# A minibinder against an Acinetobacter DUF3122 protein

The target was a DUF3122 domain-containing protein from Acinetobacter: MANTSKLFIGFTASLVLYFSGINTLYAKIPDELLYQPPKNVQSTQLATLVGFQKLNALQLIKARIYLTYINDKATLNRSHDWNKVYEISPGLTDIRLVSDTPNYFTSGRLKFTAKASHHYQVKNNQADIKFNKEPLLFWVEDLDTGEVVTPKQELLGITVPSSVSFVPVIISK

The starting minibinder had 78 residues: HLEEFREAFIEQIKKELGPEAVVVKEDGVKALDENSAKNELYVYSKKKPYLVLVIGKKLPSGEIKQNFMIEFLVEAKN

Predicted starting complex, target first:
């Protein structure tokens, strides 16, 4: 009972876990949980939605905002997918996003009403604020009109752990 | 070594979401400095999709401390 972790058995179990874990680590989720753009609809009857990236003068990535869920369906986007354009139906649109910035993650939810043939983008003010002066805010902008179509709001974030011995867990609904 | 961070992140995810938790997609571990790294992961456990955002720091002791945020979707249909 206490002898379950022989080095050879542990290596075989670890290799099976790692090689089986490669298969398991990328196991598929049910398709009904994934976002699928509307089918058999002309683009003029749809809107578009995209994330955001702002580069500094050295062209270092300063912030990438990418969509993680659209109307409670997962996009499976990663940070480098920030520029993937989604076709969405007009009407109430409930999105979740992540902002991936150096030493910081922010995540949250925005809601807006999309208009057909309009193009929307998530934005933030991270490039424009000082770390001790203004809150980090997120919103959706209508690129055709310049209108901000959501409240500008703060979202939950995490940063690099302190040297204090605890691990915070944040669960968002 | 970024693999050390990834293993620590996965171990912690299984503690929080159960040993049956599996990674569906991840961005991949990114170094922040010599002793810090981060990742973002879609995790499936107990028939639910989760998004996990994690940042870790390796202390001089060798311990990897982690701050993480676990997000799941709850439909507001009722």
């Amino acid at each position: 009972m206490a002898n379950t972790s022989k080095l050879f058995i542990g290596f075989t179990a670890s290799l099976v876990l790692y090689f089986s874990g490669i298969n398991t680590l990328y196991a598929k989720i049910p398709d009904e949980l994934l976002y699928q753009p509307p089918k058999n609809v002309q683009s003029t009857q749809l809107a578009t939605l995209v994330g955001f990236q702002k580069l500094n003068a050295l062209q270092l990535i300063k912030a990438r905002i990418y969509l993680t869920y659209i109307n409670d369906k997962a996009t499976l986007n990663r940070s480098h997918d920030w520029n993937k354009v989604y076709e969405i139906s007009p009407g109430l649109t409930d999105i979740r996003l992540v902002s991936d910035t150096p030493n910081y993650f922010t995540s949250g939810r925005l809601k807006f009403t999309a208009k057909a043939s309009h193009h929307y983008q998530v934005k933030n003010n991270q490039a424009d604020i000082k770390f001790n002066k203004e809150p980090l805010l997120f919103w959706v902008e209508d690129l055709d009109t310049g209108e901000v179509v959501t409240p500008k709001q703060e979202l939950l974030g995490i940063t690099v752990p302190s040297s204090v011995s605890f691990v915070p867990v944040i669960i968002s609904k | 070594h970024l693999e050390e961070f990834r293993e620590a992140f996965i171990e912690q995810i299984k503690k929080e979401l159960g040993p049956e938790a599996v990674v569906v997609k991840e961005d991949g571990v990114k170094a922040l400095d010599e002793n810090s790294a981060k990742n973002e992961l879609y995790v499936y456990s107990k028939k639910k999709p989760y998004l996990v955002l994690v940042i870790g720091k390796k202390l001089p002791s060798g311990e990897i401390k982690q701050n993480f945020m676990i997000e799941f979707l709850v439909e507001a249909k009722n």

The site spanned target strands carrying Y66, T68, V98 and F105, with loops around A27, R78 and P161. The binder faced it with five strands. All structures and outcomes here were computed, so they remain plausible predictions that no experiment has checked.

## The early strands and the target's loops

The first candidate changed V to W at position 24 and L to Y at position 32, and predicted affinity fell sharply. Binder V24, on strand 1, had rested against target I29 and L76, while L32, on strand 2, had grazed target N103 and V160. No reliable binding arrangement emerged, perhaps because one or both rings were too bulky.

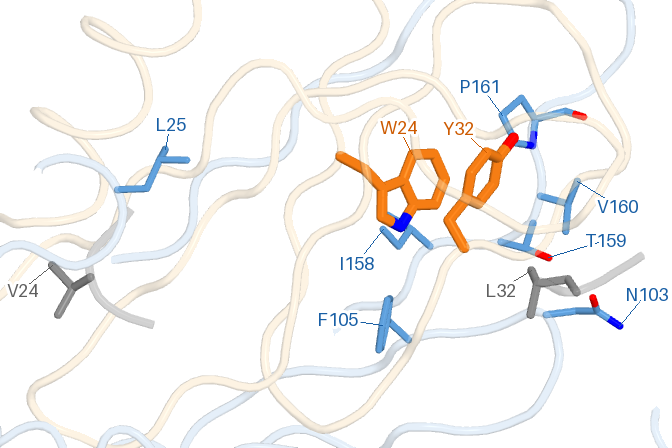
V to W at 24 and L to Y at 32, overlaid on the earlier pose near target L25, N103 and V160, with old side chains gray, new ones orange and target residues blue. Here and below, any dashes link polar atoms that lie close in one sampled model; a bond that most other predictions lack is treated as absent in the text.

With L to I at position 32 and F to M at position 68, predicted binding improved. Binder I32 settled against target V160 as the pose shifted, suggesting that its branching fitted better. On strand 5, binder M68 only brushed target I158. Neither substitution was tested alone, and both entered the current lead.

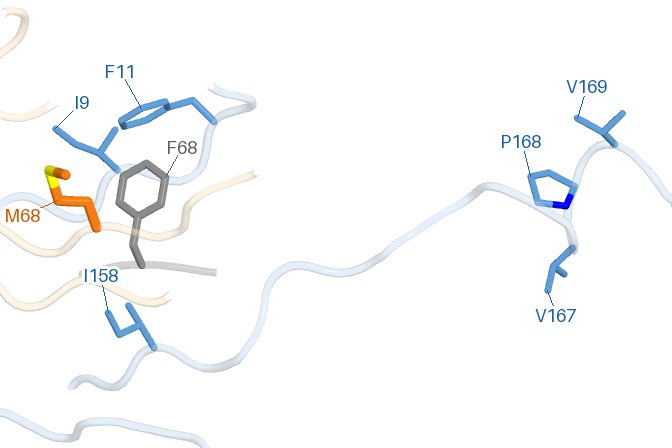
F to M at 68, near target I158, P168 and V169.

Next came E to V at position 11, D to Y at position 27 and V to Q at position 54, which were predicted to destabilize the complex severely. The binder could not be placed with confidence. Its loop residue D27 had lain against target R78 and hydrogen-bonded to the S79 backbone, a polar niche that may not admit tyrosine. Binder positions 11, in the helix, and 54, on strand 4, had made little contact.

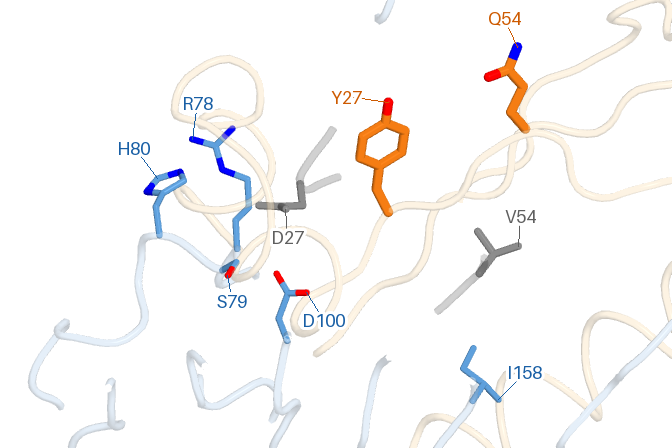
D to Y at 27 and V to Q at 54, overlaid on the earlier pose near target R78, S79 and I158.

Changing E to Y at position 16 and V to M at position 24 weakened predicted binding. Helix position 16 had no lasting contact either way. The longer M24 kept target I29 but traded L76 for K28, and the shifted binder lost contacts with target Y26 and A27. Together with the tryptophan candidate, this suggested limited room at 24.

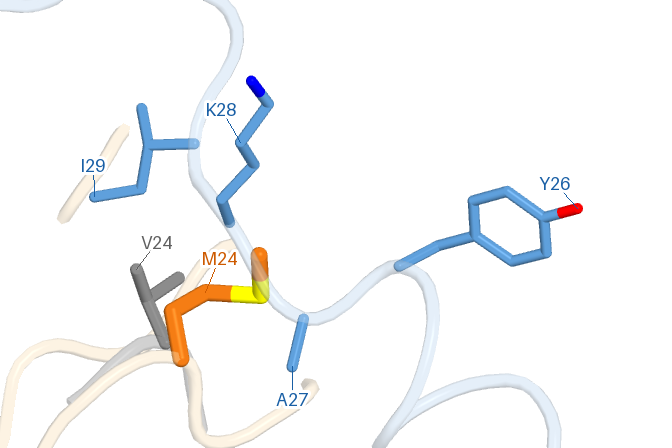
V to M at 24, with the old binder overlaid on the new pose near target Y26, K28 and I29.

## The central sheet and its neighboring strand

For E to V at position 11, Y to F at position 42 and N to V at position 67, predicted affinity rose. On strand 3, binder F42 gave up a hydrogen bond to the target N77 backbone but added A74 to its packing against target T68, Y69 and L76. On strand 5, binder V67 exchanged a bond to the target T159 backbone for contact with I158. Binder V11 made no stable contact. Better nonpolar packing may have outweighed the lost bonds, and all three substitutions were carried forward.

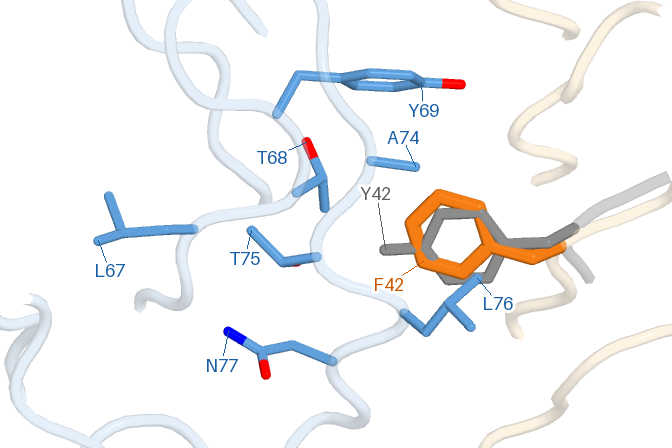
Y to F at 42, among target T68, Y69, A74, L76 and N77.

N to S at position 39, paired with V to N at position 67, reduced predicted binding. Position 39, on strand 3, skimmed target F105 before and after. Binder N67 recovered its bond to target T159 but left I158, and the shifted strand 1 lost contacts with target Y26. The current lead stood.

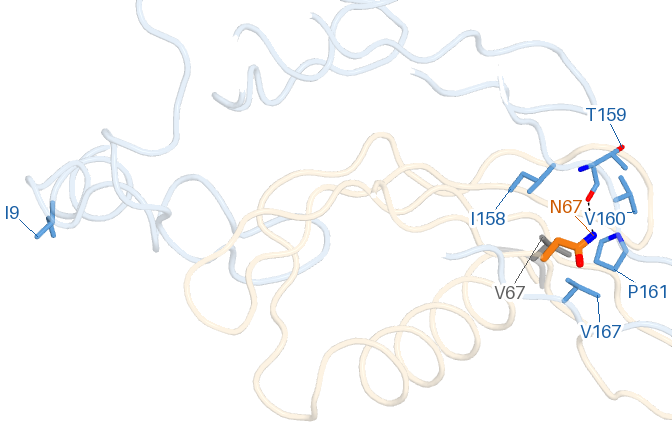
V to N at 67, near target I158, T159 and P161.

Predicted binding was far weaker with E to D at position 40 and F to N at position 72. Binder E40, on strand 3, had leaned on target Y66 and F105, and binder F72, on strand 5, on target S5. Shortening one and making the other polar may have removed packing, but there was no trustworthy pose to inspect.

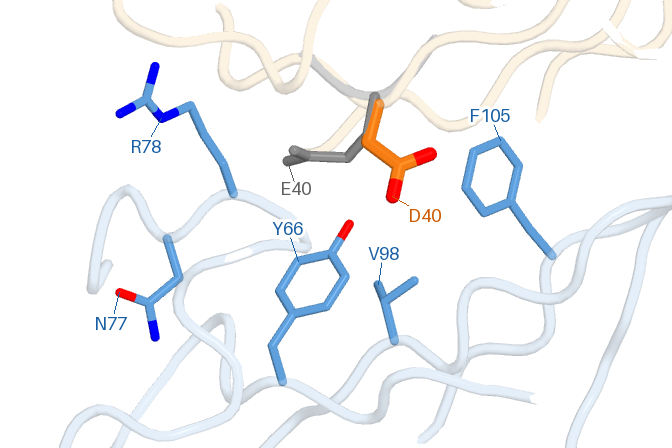
E to D at 40, overlaid on the earlier pose near target Y66 and F105.

P to L at position 49 and V to N at position 67 were together predicted to stabilize the complex. On strand 4, binder L49 retained target I29 but lost L33, A74 and a backbone bond to Y69. This time binder N67 bonded to the target T159 backbone while keeping both I158 and P161. Asparagine's value thus seemed to depend on the pose, which had moved again. This candidate became the current lead.

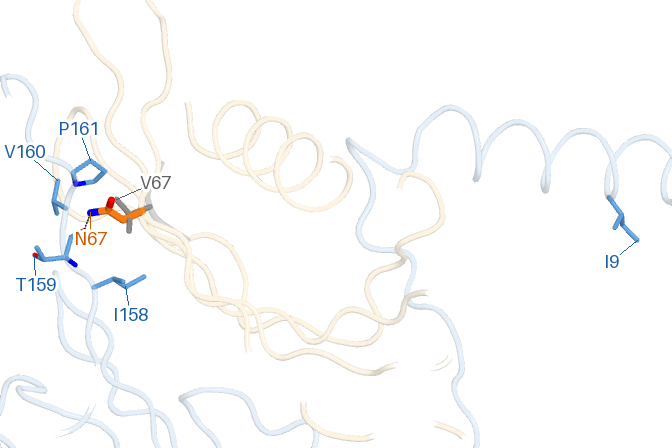
V to N at 67, beside target I158, T159, V160 and P161.

Another candidate combined N to A at position 39, I to R at position 55 and K to Q at position 65, and predicted affinity fell. On strand 4, binder R55 gained a salt bridge to target D100 and nearby backbone hydrogen bonds, but lost target I158. Binder Q65, on strand 5, lost its bond to target S162, while binder A39 stayed marginal. Burying a charge in a largely nonpolar patch may have cost more than the new bonds returned.

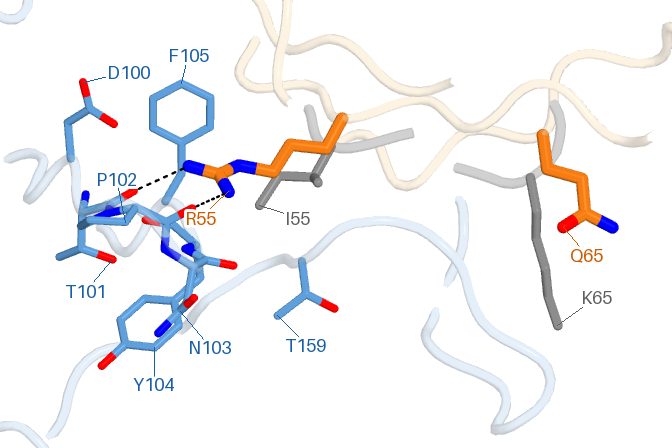
I to R at 55 and K to Q at 65, with target D100, Y104, F105 and T159.

R to N at position 6, F to Y at position 42 and K to A at position 77 left predicted binding essentially unchanged. Binder Y42 regained its bond to the target N77 backbone, so either ring seemed acceptable. Helix position 6 lost only a glancing contact, and loop position 77 still bonded to target E32 through its backbone. None was kept.

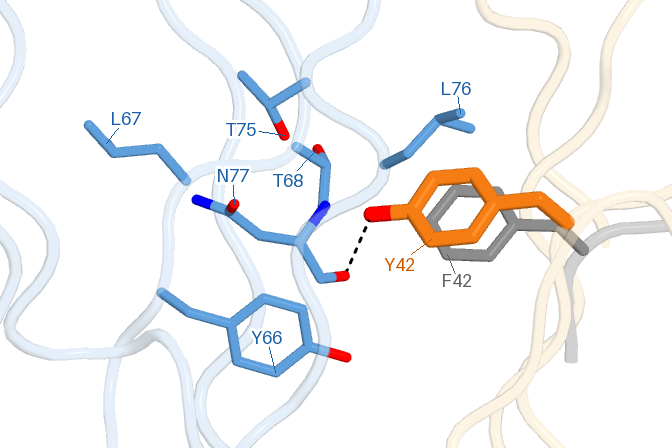
F to Y at 42, near target T68, L76 and N77.

## The sheet's edges and polar contacts

With E to L at position 3, V to L at position 23 and K to Q at position 25, predicted affinity held about level, and the current lead remained. Helix position 3 made no steady contact, and binder L23 preserved the backbone pairing with target A27. Binder Q25 still touched target L76 and R78, and removing the positive charge beside that arginine brought no evident benefit.

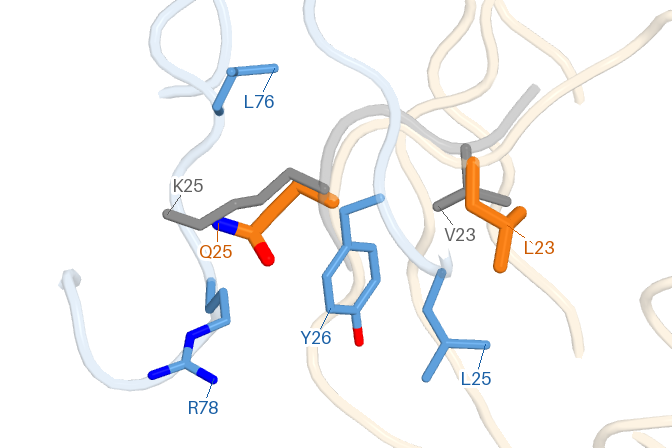
K to Q at 25 and V to L at 23, near target Y26, L76 and R78.

N to M at position 39 and K to E at position 65 made little difference to predicted binding and were not retained. Binder M39 still only skimmed target F105. Binder E65 stayed against target P161 without the bond to S162, suggesting that this bond was dispensable.

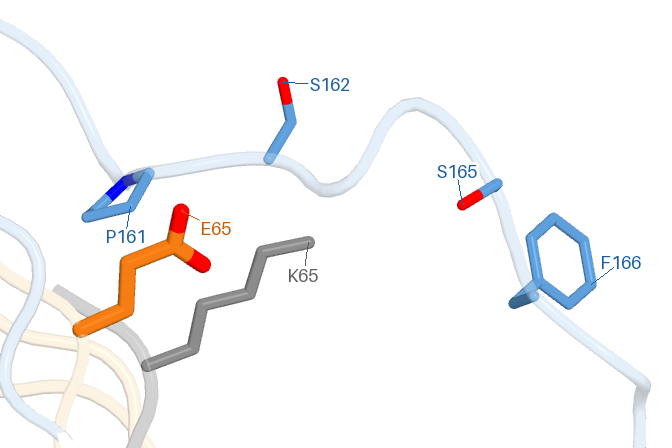
K to E at 65, near target P161 and S162.

After V to Y at position 23, N to V at position 67 and E to L at position 71, predicted affinity dropped steeply. Binder Y23 lost its packing against target Y26 and its backbone pairing with A27. Binder L71, on strand 5, could not keep glutamate's hydrogen bond to target S107. Binder V67 lost the bond to target T159 and reached V167; since valine had served in an earlier lead, the other substitutions were likelier causes.

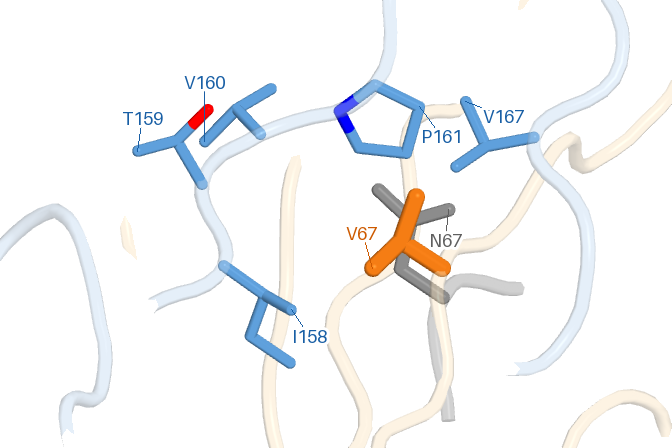
N to V at 67, near target I158, P161 and V167.

V to W at position 22 and V to W at position 74 reduced predicted binding. Binder W22 reached beyond target A27 to K28 and I29, but neighboring binder V23 lost its backbone pairing. On strand 5, binder V74 had nestled among target L33, Y69, D72 and K73, whereas tryptophan held only D72. Both edges appeared to suit smaller side chains.

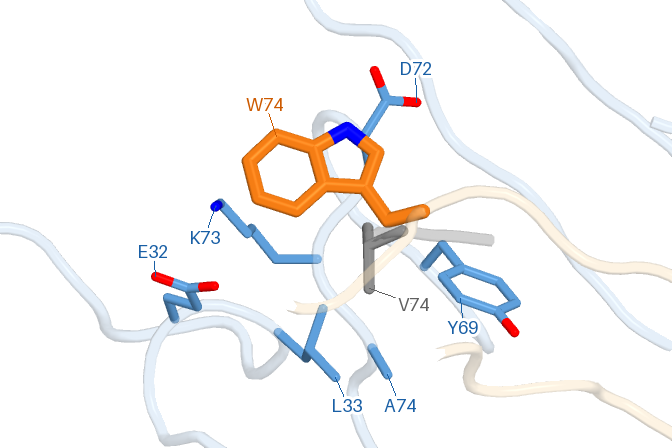
V to W at 74, near target L33, Y69, D72 and K73.

E to L at position 71 with V to M at position 74 was predicted to destabilize the complex greatly. Binder L71 again lacked the bond to target S107, and binder M74 lost target Y69. Two large falls now shared L71, which suggested, without isolating it, a need for polarity there.

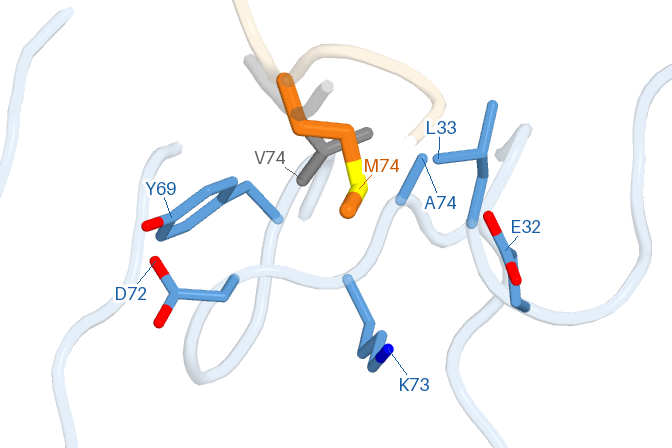
V to M at 74, near target L33, Y69, D72 and K73.

For K to Y at position 38 and E to H at position 71, predicted binding was weaker. On strand 3, binder Y38 touched target P102 and F105 but forfeited lysine's salt bridge to D100 and its bonds to the target backbone. Binder K30 lost its bridge to D100 too. Because binder H71 still bonded to target S107, the lost charge pairing seemed the better explanation.

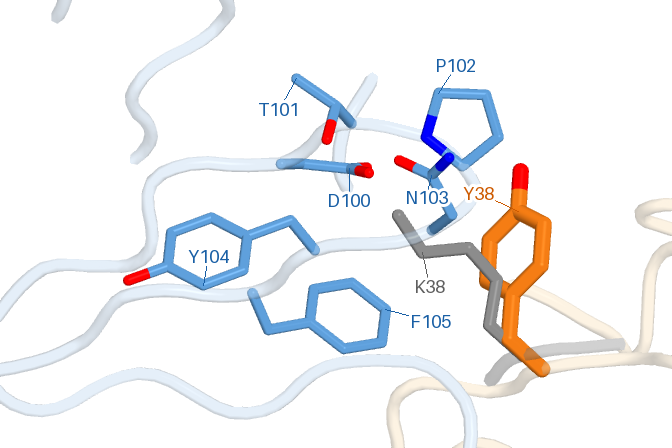
K to Y at 38, near target D100, P102 and F105.

E to K at position 3 and E to S at position 40 left predicted affinity about the same, and neither was adopted. Binder K3 made no lasting contact. Binder S40 kept the hydrogen bond to target Y66 and contact with F105, so shortness alone could not explain the earlier result with aspartate.

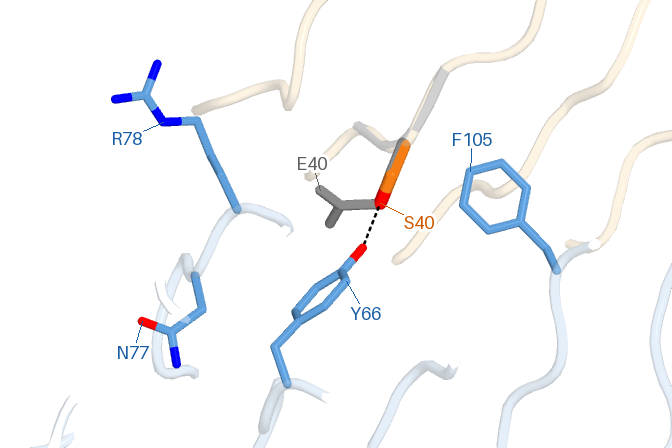
E to S at 40, near target Y66 and F105.

## The whole interface

The best design overall was the lead that introduced L49: HLEEFREAFIVQIKKELGPEAVVVKEDGVKAIDENSAKNELFVYSKKKLYLVLVIGKKLPSGEIKQNMMIEFLVEAKN

It differed from the start by V11, I32, F42, L49 and M68, and its predicted binding was much stronger.

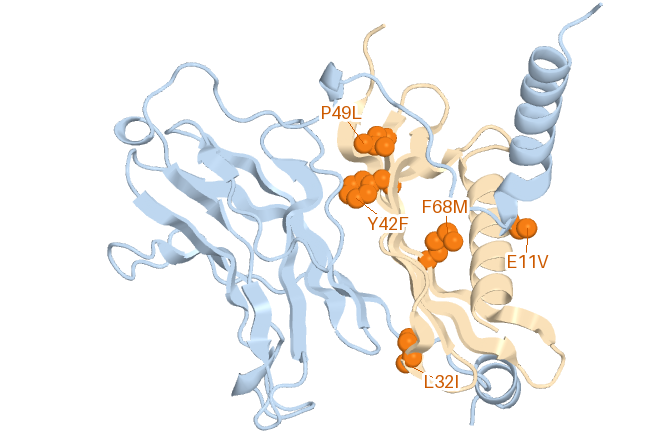
The final complex, with the target pale blue, the binder pale orange and side chains that differ from the start as orange spheres.

The predictions favored a nonpolar binder face: I32 against target V160, an aromatic ring at 42 against target T68 and L76, L49 against target I29, and I55 against target F105 and I158. At the edges they favored compact valines at 22, 24 and 74, and valine or leucine at 23, preserving the backbone pairing with target A27.

Among polar contacts, they favored binder K30 and K38 beside target D100, binder D27 beside target S79, and hydrogen-bonding side chains at 40 and 71 for target Y66 and S107. Position 67 took asparagine or valine, depending on context. Although substitutions always came in groups, the predictions argued against bulky rings on strand 1, arginine at 55, leucine at 71 and losing the charge at 38.